Engineer: The target is the S4 domain-containing protein YaaA from a Caldilineaceae bacterium, and the binder is a nanobody, numbered sequentially along its chain.

Target: MEEYIKLDQFLKLARVVQTGGEAKFLIQSGEVTVNGVEETRRGRKLYHGDLVMIEGEEMLVMMHDVDEEDFDEQDTAEEDEVEQ

Starting design: QVQLQESGGGLVQAGGSLRLSCAASGRTDSIAVVGWFRQAPGKEREFVATVLLSGGETVYADFVKGRFTLSRDNAKNMVYLQMNSLKPEDTAVYYCGASELLILSQRKGFYDYWGQGTQVTVSS

How does it sit?

Analyst: Every structure and outcome here is a computed prediction, unverified by measurement. The binder's CDR3 lies along a target strand, with Leu102, Leu104 and Gln106 making backbone hydrogen bonds to target Met62, Leu60 and Glu58 respectively. Binder Leu101, Ile103 and Phe110 meet a neighboring helix, while Arg107 forms salt bridges with target Glu55 and Glu57, and Asp112 with target Arg15. CDR2 rests against target Met62 and His64.

Engineer: Is the first round, L101F+L102G+I103A+L104I, an upgrade over the start?

Analyst: No, it's a large predicted downgrade, with no reliable bound structure. These CDR3 residues cover target Phe10, Leu13, Ala14 and much of the strand. Glycine and alanine remove hydrophobic surface, and glycine loosens the backbone, but the changes can't be judged separately.

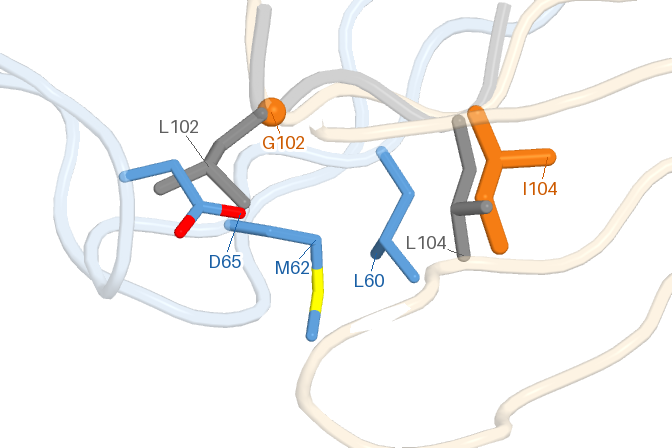
L102G and L104I near target Leu60, Met62 and Asp65, with old side chains gray, new ones orange and target residues blue. Each close-up shows one of several predicted models, with close polar atoms joined by dashes; the text goes by what most predictions agree on, which may be fewer bonds.

Engineer: Should I prioritize I103L+L104P+F110Y+D112G?

Analyst: No, predicted binding falls sharply, and the placement becomes uncertain. Proline has no backbone NH to offer the strand where binder Leu104 pairs with target Leu60, and glycine can't keep the salt bridge to target Arg15. Either could contribute, as could the altered packing against target Ala14.

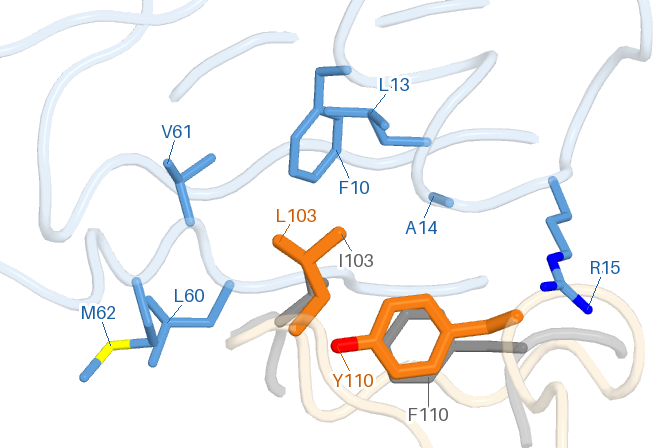
I103L and F110Y beside target Phe10, Leu13, Ala14 and Arg15.

Engineer: What does L52D+L102S do to binding?

Analyst: It's predicted to strengthen, and this becomes the current lead. In CDR2, Asp52 still touches target Met62 and now hydrogen-bonds to target His64, where leucine only packed. Binder Ser102 loses contact with target Asp65 but keeps the backbone bond and packing with Met62. Small polar groups may suit this end of the site, though neither change is isolated.

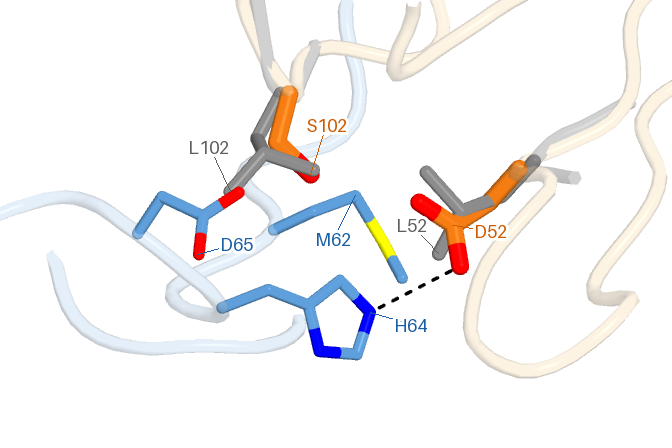
L102S and L52D around target Met62, His64 and Asp65.

Engineer: Is I103V an upgrade over the current lead?

Analyst: No, it's a major downgrade in the prediction. Binder Ile103 nestles among target Phe10, Leu13, Ala14 and Met59. Valine, one carbon shorter, reaches only Phe10 and Met59, so it probably underfills this hydrophobic pocket. Binder Gln106 picks up a hydrogen bond to target Glu58, which doesn't compensate.

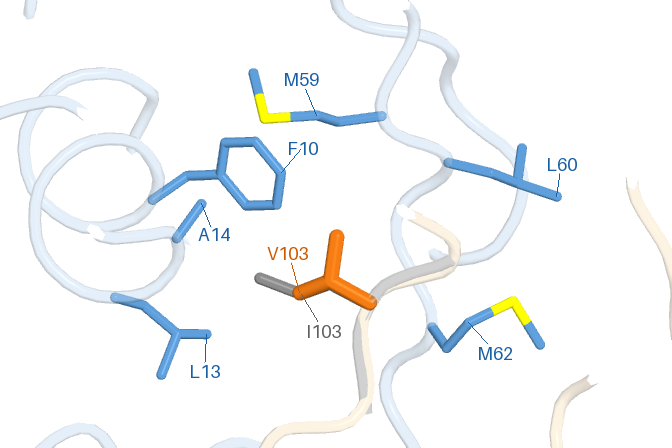
I103V among target Phe10, Leu13, Ala14 and Met59.

Engineer: Should I put E100D high on the list to make?

Analyst: No particular reason; predicted binding is about the same, so the lead stays. Neither residue at this CDR3 position holds a lasting contact with the target, and the charge is unchanged.

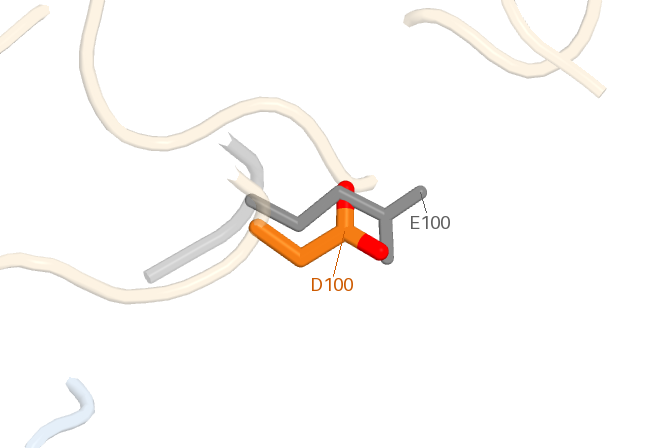
E100D, with no target residue close enough to show.

Engineer: What consequence does I103F have?

Analyst: Modelled binding becomes much weaker, with no dependable docking. The ring is hydrophobic, but likely too bulky for the space between target Phe10, Leu13, Ala14 and Met59. Taken with valine, this suggests the pocket selects for size and shape.

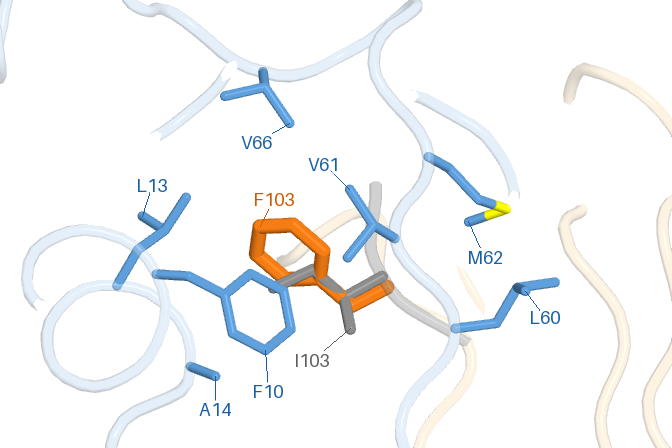
I103F near target Phe10, Leu13, Ala14 and Met62.

Engineer: Does E57L+L101Q+L104V+Q106N improve on the lead?

Analyst: No, it's a steep predicted downgrade, and the complex is poorly defined. Binder Leu101 packs against target Leu13, and Leu104 against target Leu60 and Met62, so a polar glutamine and a shorter valine may cover them less well. Binder Glu57 at target Met62 and Gln106 at target Glu58 change too, leaving the cause open.

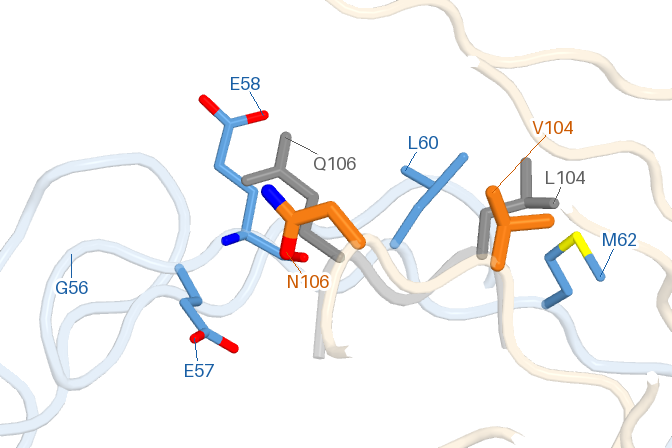
L104V and Q106N along target Glu57, Glu58, Leu60 and Met62.

Engineer: Should I prioritize Q106K?

Analyst: No, expected binding drops heavily, and no clear binding mode remains. Binder Gln106 lies against target Glu57 and Glu58 and hydrogen-bonds to the Glu58 backbone. Lysine looks attractive beside acids, but it's longer and can only donate side-chain hydrogen bonds. Local geometry seems to outweigh opposite charge.

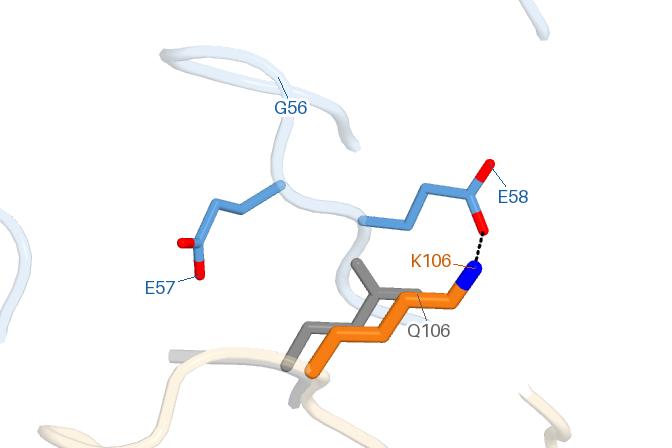
Q106K beside target Gly56, Glu57 and Glu58.

Engineer: How does D52I+S54G+G55N+S102K affect binding?

Analyst: It becomes far weaker in the model, which can't settle on a placement. Isoleucine can't reproduce the hydrogen bond from binder Asp52 to target His64, and glycine removes the Ser54 side chain beside it. Binder position 55, which grazes His64, grows, as does 102 against target Met62. Lost contact and crowding are both plausible.

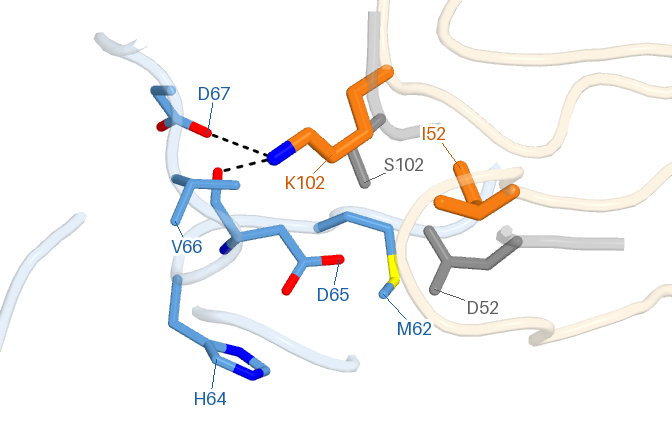
S102K and D52I near target Met62, His64 and Asp65.

Engineer: Is E57Y+I103F an upgrade?

Analyst: No, it's predicted to be much worse, without a trustworthy bound arrangement. I103F does that alone, so we learn little about tyrosine replacing binder Glu57 against target Met62, except that it offers no rescue.

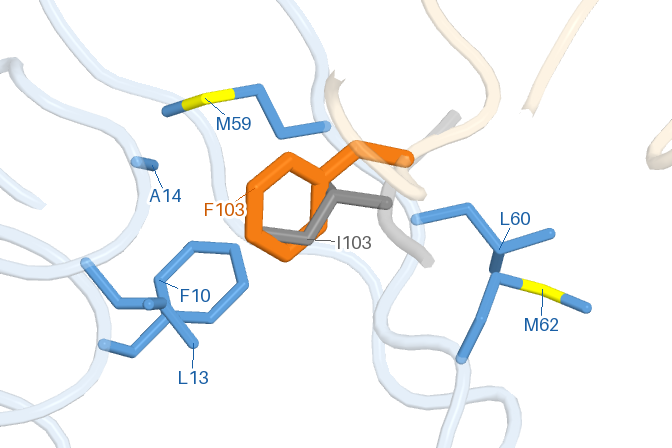
I103F against target Phe10, Leu13, Ala14 and Met59.

Engineer: Would you prioritize I31L+S99N+E100D+Q106T?

Analyst: Yes, predicted binding rises, and all four changes enter the current lead. Binder Thr106 keeps the hydrogen bonds to the target Glu58 backbone and adds one to target Glu57. Threonine favors strands and carries a hydroxyl close to its backbone, which may suit this spot. Binder Asn99 skims target Arg15, while Leu31 in CDR1 and Asp100 make no persistent contact.

Elsewhere, binder Arg107 loses its salt bridges and gains a hydrogen bond to the target Ala14 backbone, and Ile103 slips off target Leu13. Thr106 is a plausible contributor, but the gain belongs to the set.

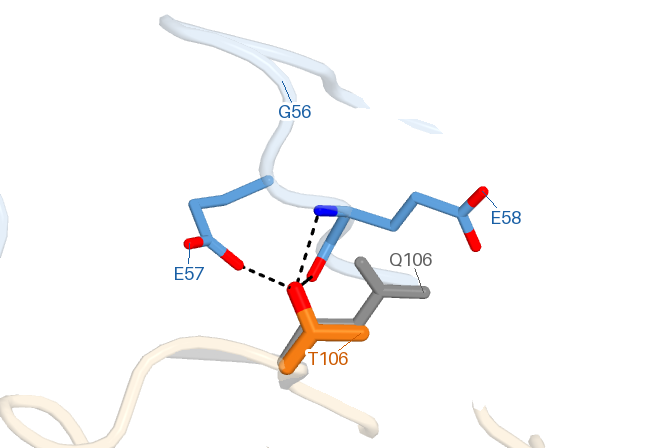
Q106T next to target Gly56, Glu57 and Glu58.

Engineer: What follows from N99W+L104E?

Analyst: Computed binding weakens greatly, and the docking is unresolved. Glutamate puts a charge where binder Leu104 covers hydrophobic target Leu60 and Met62, which is probably costly. Tryptophan also adds considerable bulk near target Arg15.

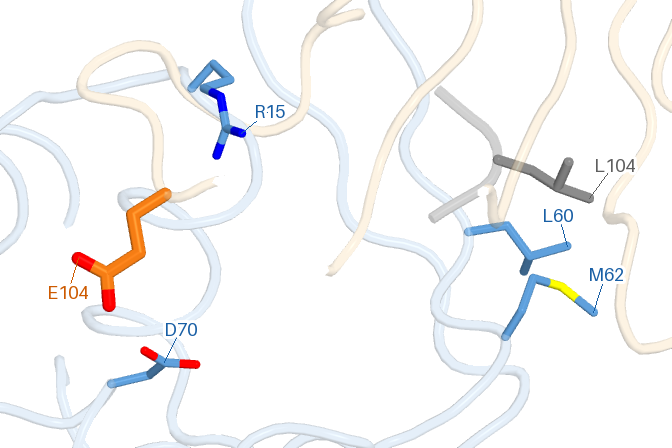
L104E laid onto the earlier design's pose, near target Leu60 and Met62.

Engineer: Is S105Q a step up?

Analyst: No, it's a large step down in the prediction, with no convincing complex. Binder Ser105 only brushes target Glu58 and Met59, so its contacts don't explain this. Sitting between two strand-pairing residues, it may simply have little room to grow.

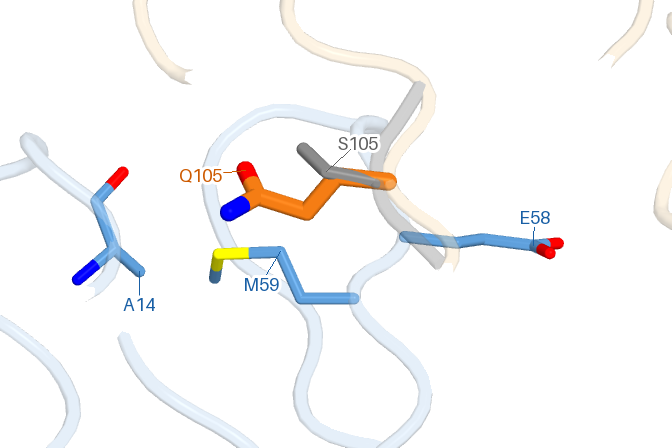
S105Q laid onto the earlier design's pose, beside target Ala14, Glu58 and Met59.

Engineer: Should G109Q+F110T get priority?

Analyst: No, predicted binding falls, though less drastically. Binder Gln109 just grazes target Arg15, as glycine does. Thr110 replaces the ring's packing on target Ala14 with a hydrogen bond to its backbone, while binder Arg107 loses its own bond there and Ile103 regains target Leu13. Losing aromatic cover or glycine's flexibility could explain the decline.

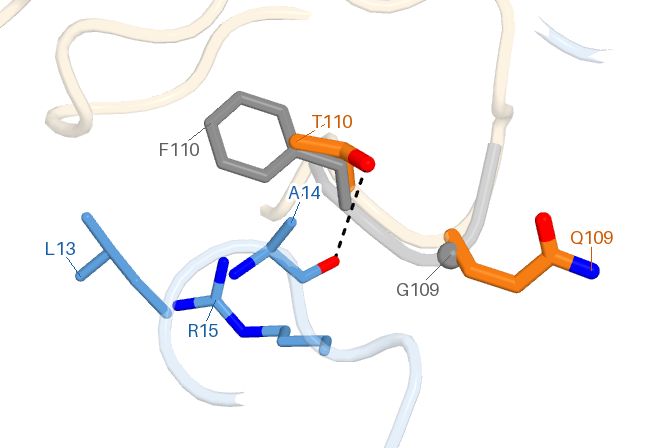
F110T and G109Q by target Leu13, Ala14 and Arg15.

Engineer: What effect does L101K+S102N+I103L+T106I have?

Analyst: Binding is expected to become far weaker, and the binder's position is uncertain. Lysine brings charge next to target Leu13, asparagine adds bulk at target Met62, and leucine alters the shape filling the pocket. Isoleucine lacks the hydroxyl that binder Thr106 offers target Glu57. No single cause can be separated out.

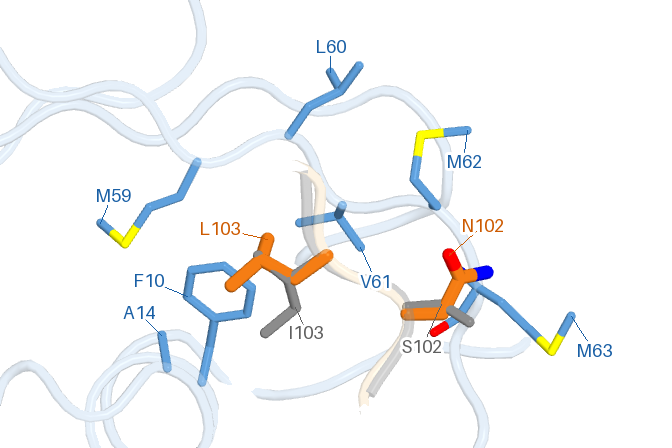
I103L and S102N laid onto the earlier design's pose, near target Phe10, Ala14, Met59 and Met62.

Engineer: Does T106W+F110W beat the current lead?

Analyst: No, it's a severe predicted downgrade, with no well-defined fit. One large ring replaces compact, hydrogen-bonding Thr106 at target Glu57 and Glu58, and the other enlarges the binder's contact with target Ala14. Crowding at either place is possible.

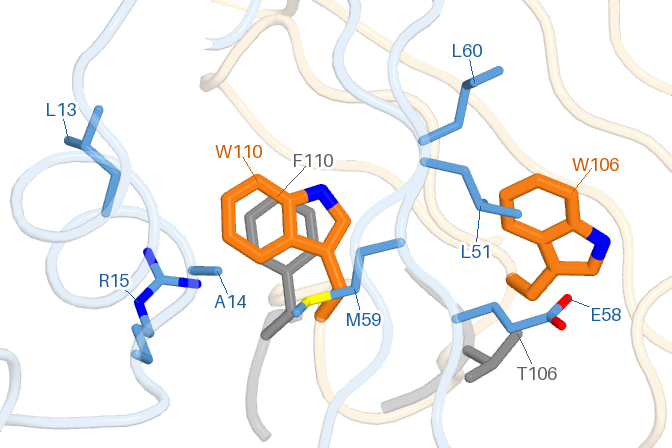
T106W and F110W near target Ala14, Arg15, Glu58 and Met59.

Engineer: Should I prioritize L101Y+S102P+S105E+R107T?

Analyst: No, modelled binding plunges, leaving no credible placement. Proline removes the backbone NH where binder Ser102 pairs with target Met62. Tyrosine adds bulk at target Leu13, glutamate approaches acidic target Glu58, and threonine probably can't span target Ala14, Val16 and Glu57 as Arg107 does. Any of them could matter.

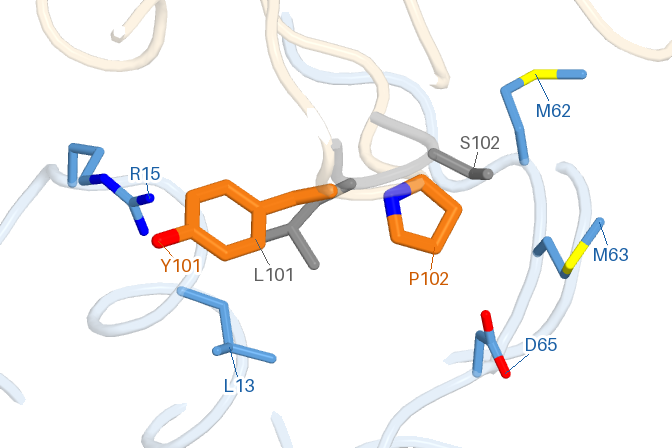
S102P and L101Y laid onto the earlier design's pose, around target Leu13, Arg15 and Met62.

Engineer: What consequence does L101V have?

Analyst: Predicted binding becomes stronger, making this the current lead. Binder Val101 still packs against target Leu13, and Ile103 recovers its own contact with that residue. A compact, strand-favoring side chain may let the loop settle closer to the helix.

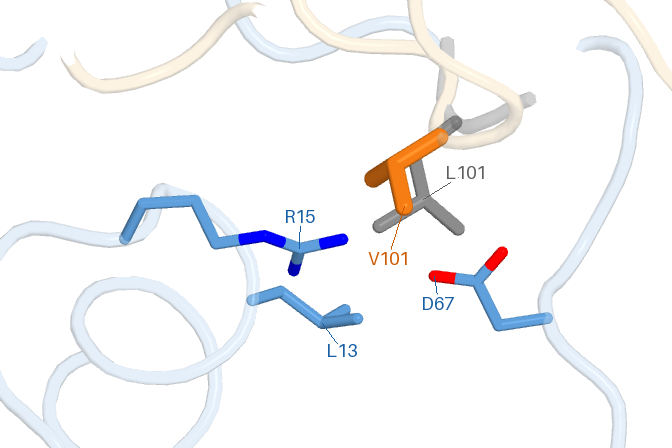
L101V near target Leu13, Arg15 and Asp67.

Engineer: Is S54D+L104F an upgrade?

Analyst: No, it's a large predicted downgrade. Binder Phe104 keeps the backbone bond to target Leu60 and the packing on Leu60 and Met62, but binder Glu57 and Ser102 lose hold of Met62, including Ser102's backbone bond. Asp54 still touches target His64 but puts negative charge near target Asp65. The ring may displace its neighbors, the acids may repel, or both.

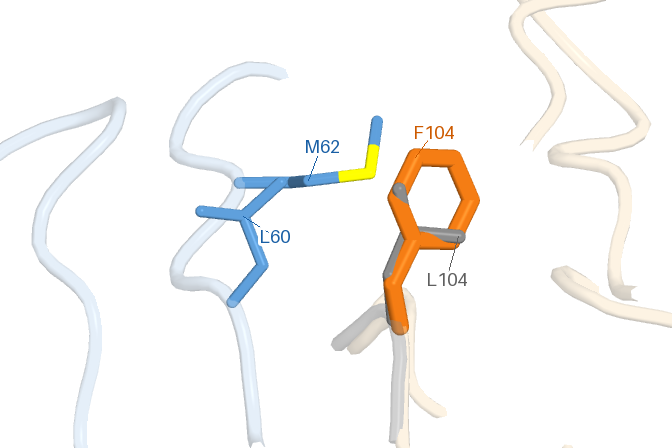
L104F against target Leu60 and Met62.

Engineer: Which design is best overall?

Analyst: The one carrying I31L+L52D+S99N+E100D+L101V+L102S+Q106T. It has a confidently modelled interface and is predicted to bind far better than the start.

Final design: QVQLQESGGGLVQAGGSLRLSCAASGRTDSLAVVGWFRQAPGKEREFVATVDLSGGETVYADFVKGRFTLSRDNAKNMVYLQMNSLKPEDTAVYYCGANDVSILSTRKGFYDYWGQGTQVTVSS

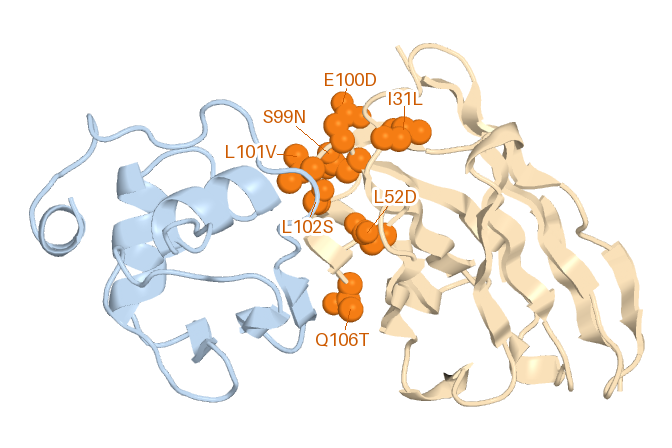
The whole final complex, with the target pale blue, the binder pale orange and side chains that differ from the start as orange spheres.

Engineer: So what does this target want from a binder?

Analyst: The predictions favor a CDR3 that pairs with the target strand, through the backbones of binder 102, 104 and 106 against target Met62, Leu60 and Glu58. They favor isoleucine at 103, filling the pocket of target Phe10, Leu13, Ala14 and Met59, and compact valine at 101 against target Leu13. The best design also has small serine at 102, hydrophobic leucine at 104, and threonine at 106 for hydrogen bonds at target Glu57 and Glu58.

Around that core, it keeps binder Arg107 against target Val16, Glu57 and Met59, Phe110 on target Ala14, and Asp112 paired with target Arg15. In CDR2, polar Asp52, Ser54 and Glu57 cover target Met62 and His64, although Asp52's hydrogen bond is absent from the final model.

The clearest things to avoid, each predicted to hurt alone, are valine or phenylalanine at binder 103, glutamine at 105 and lysine at 106. Combined changes also suggest caution with proline in the pairing segment, charge or extra bulk at 104, large rings at 106, and an acid at 54 near target Asp65.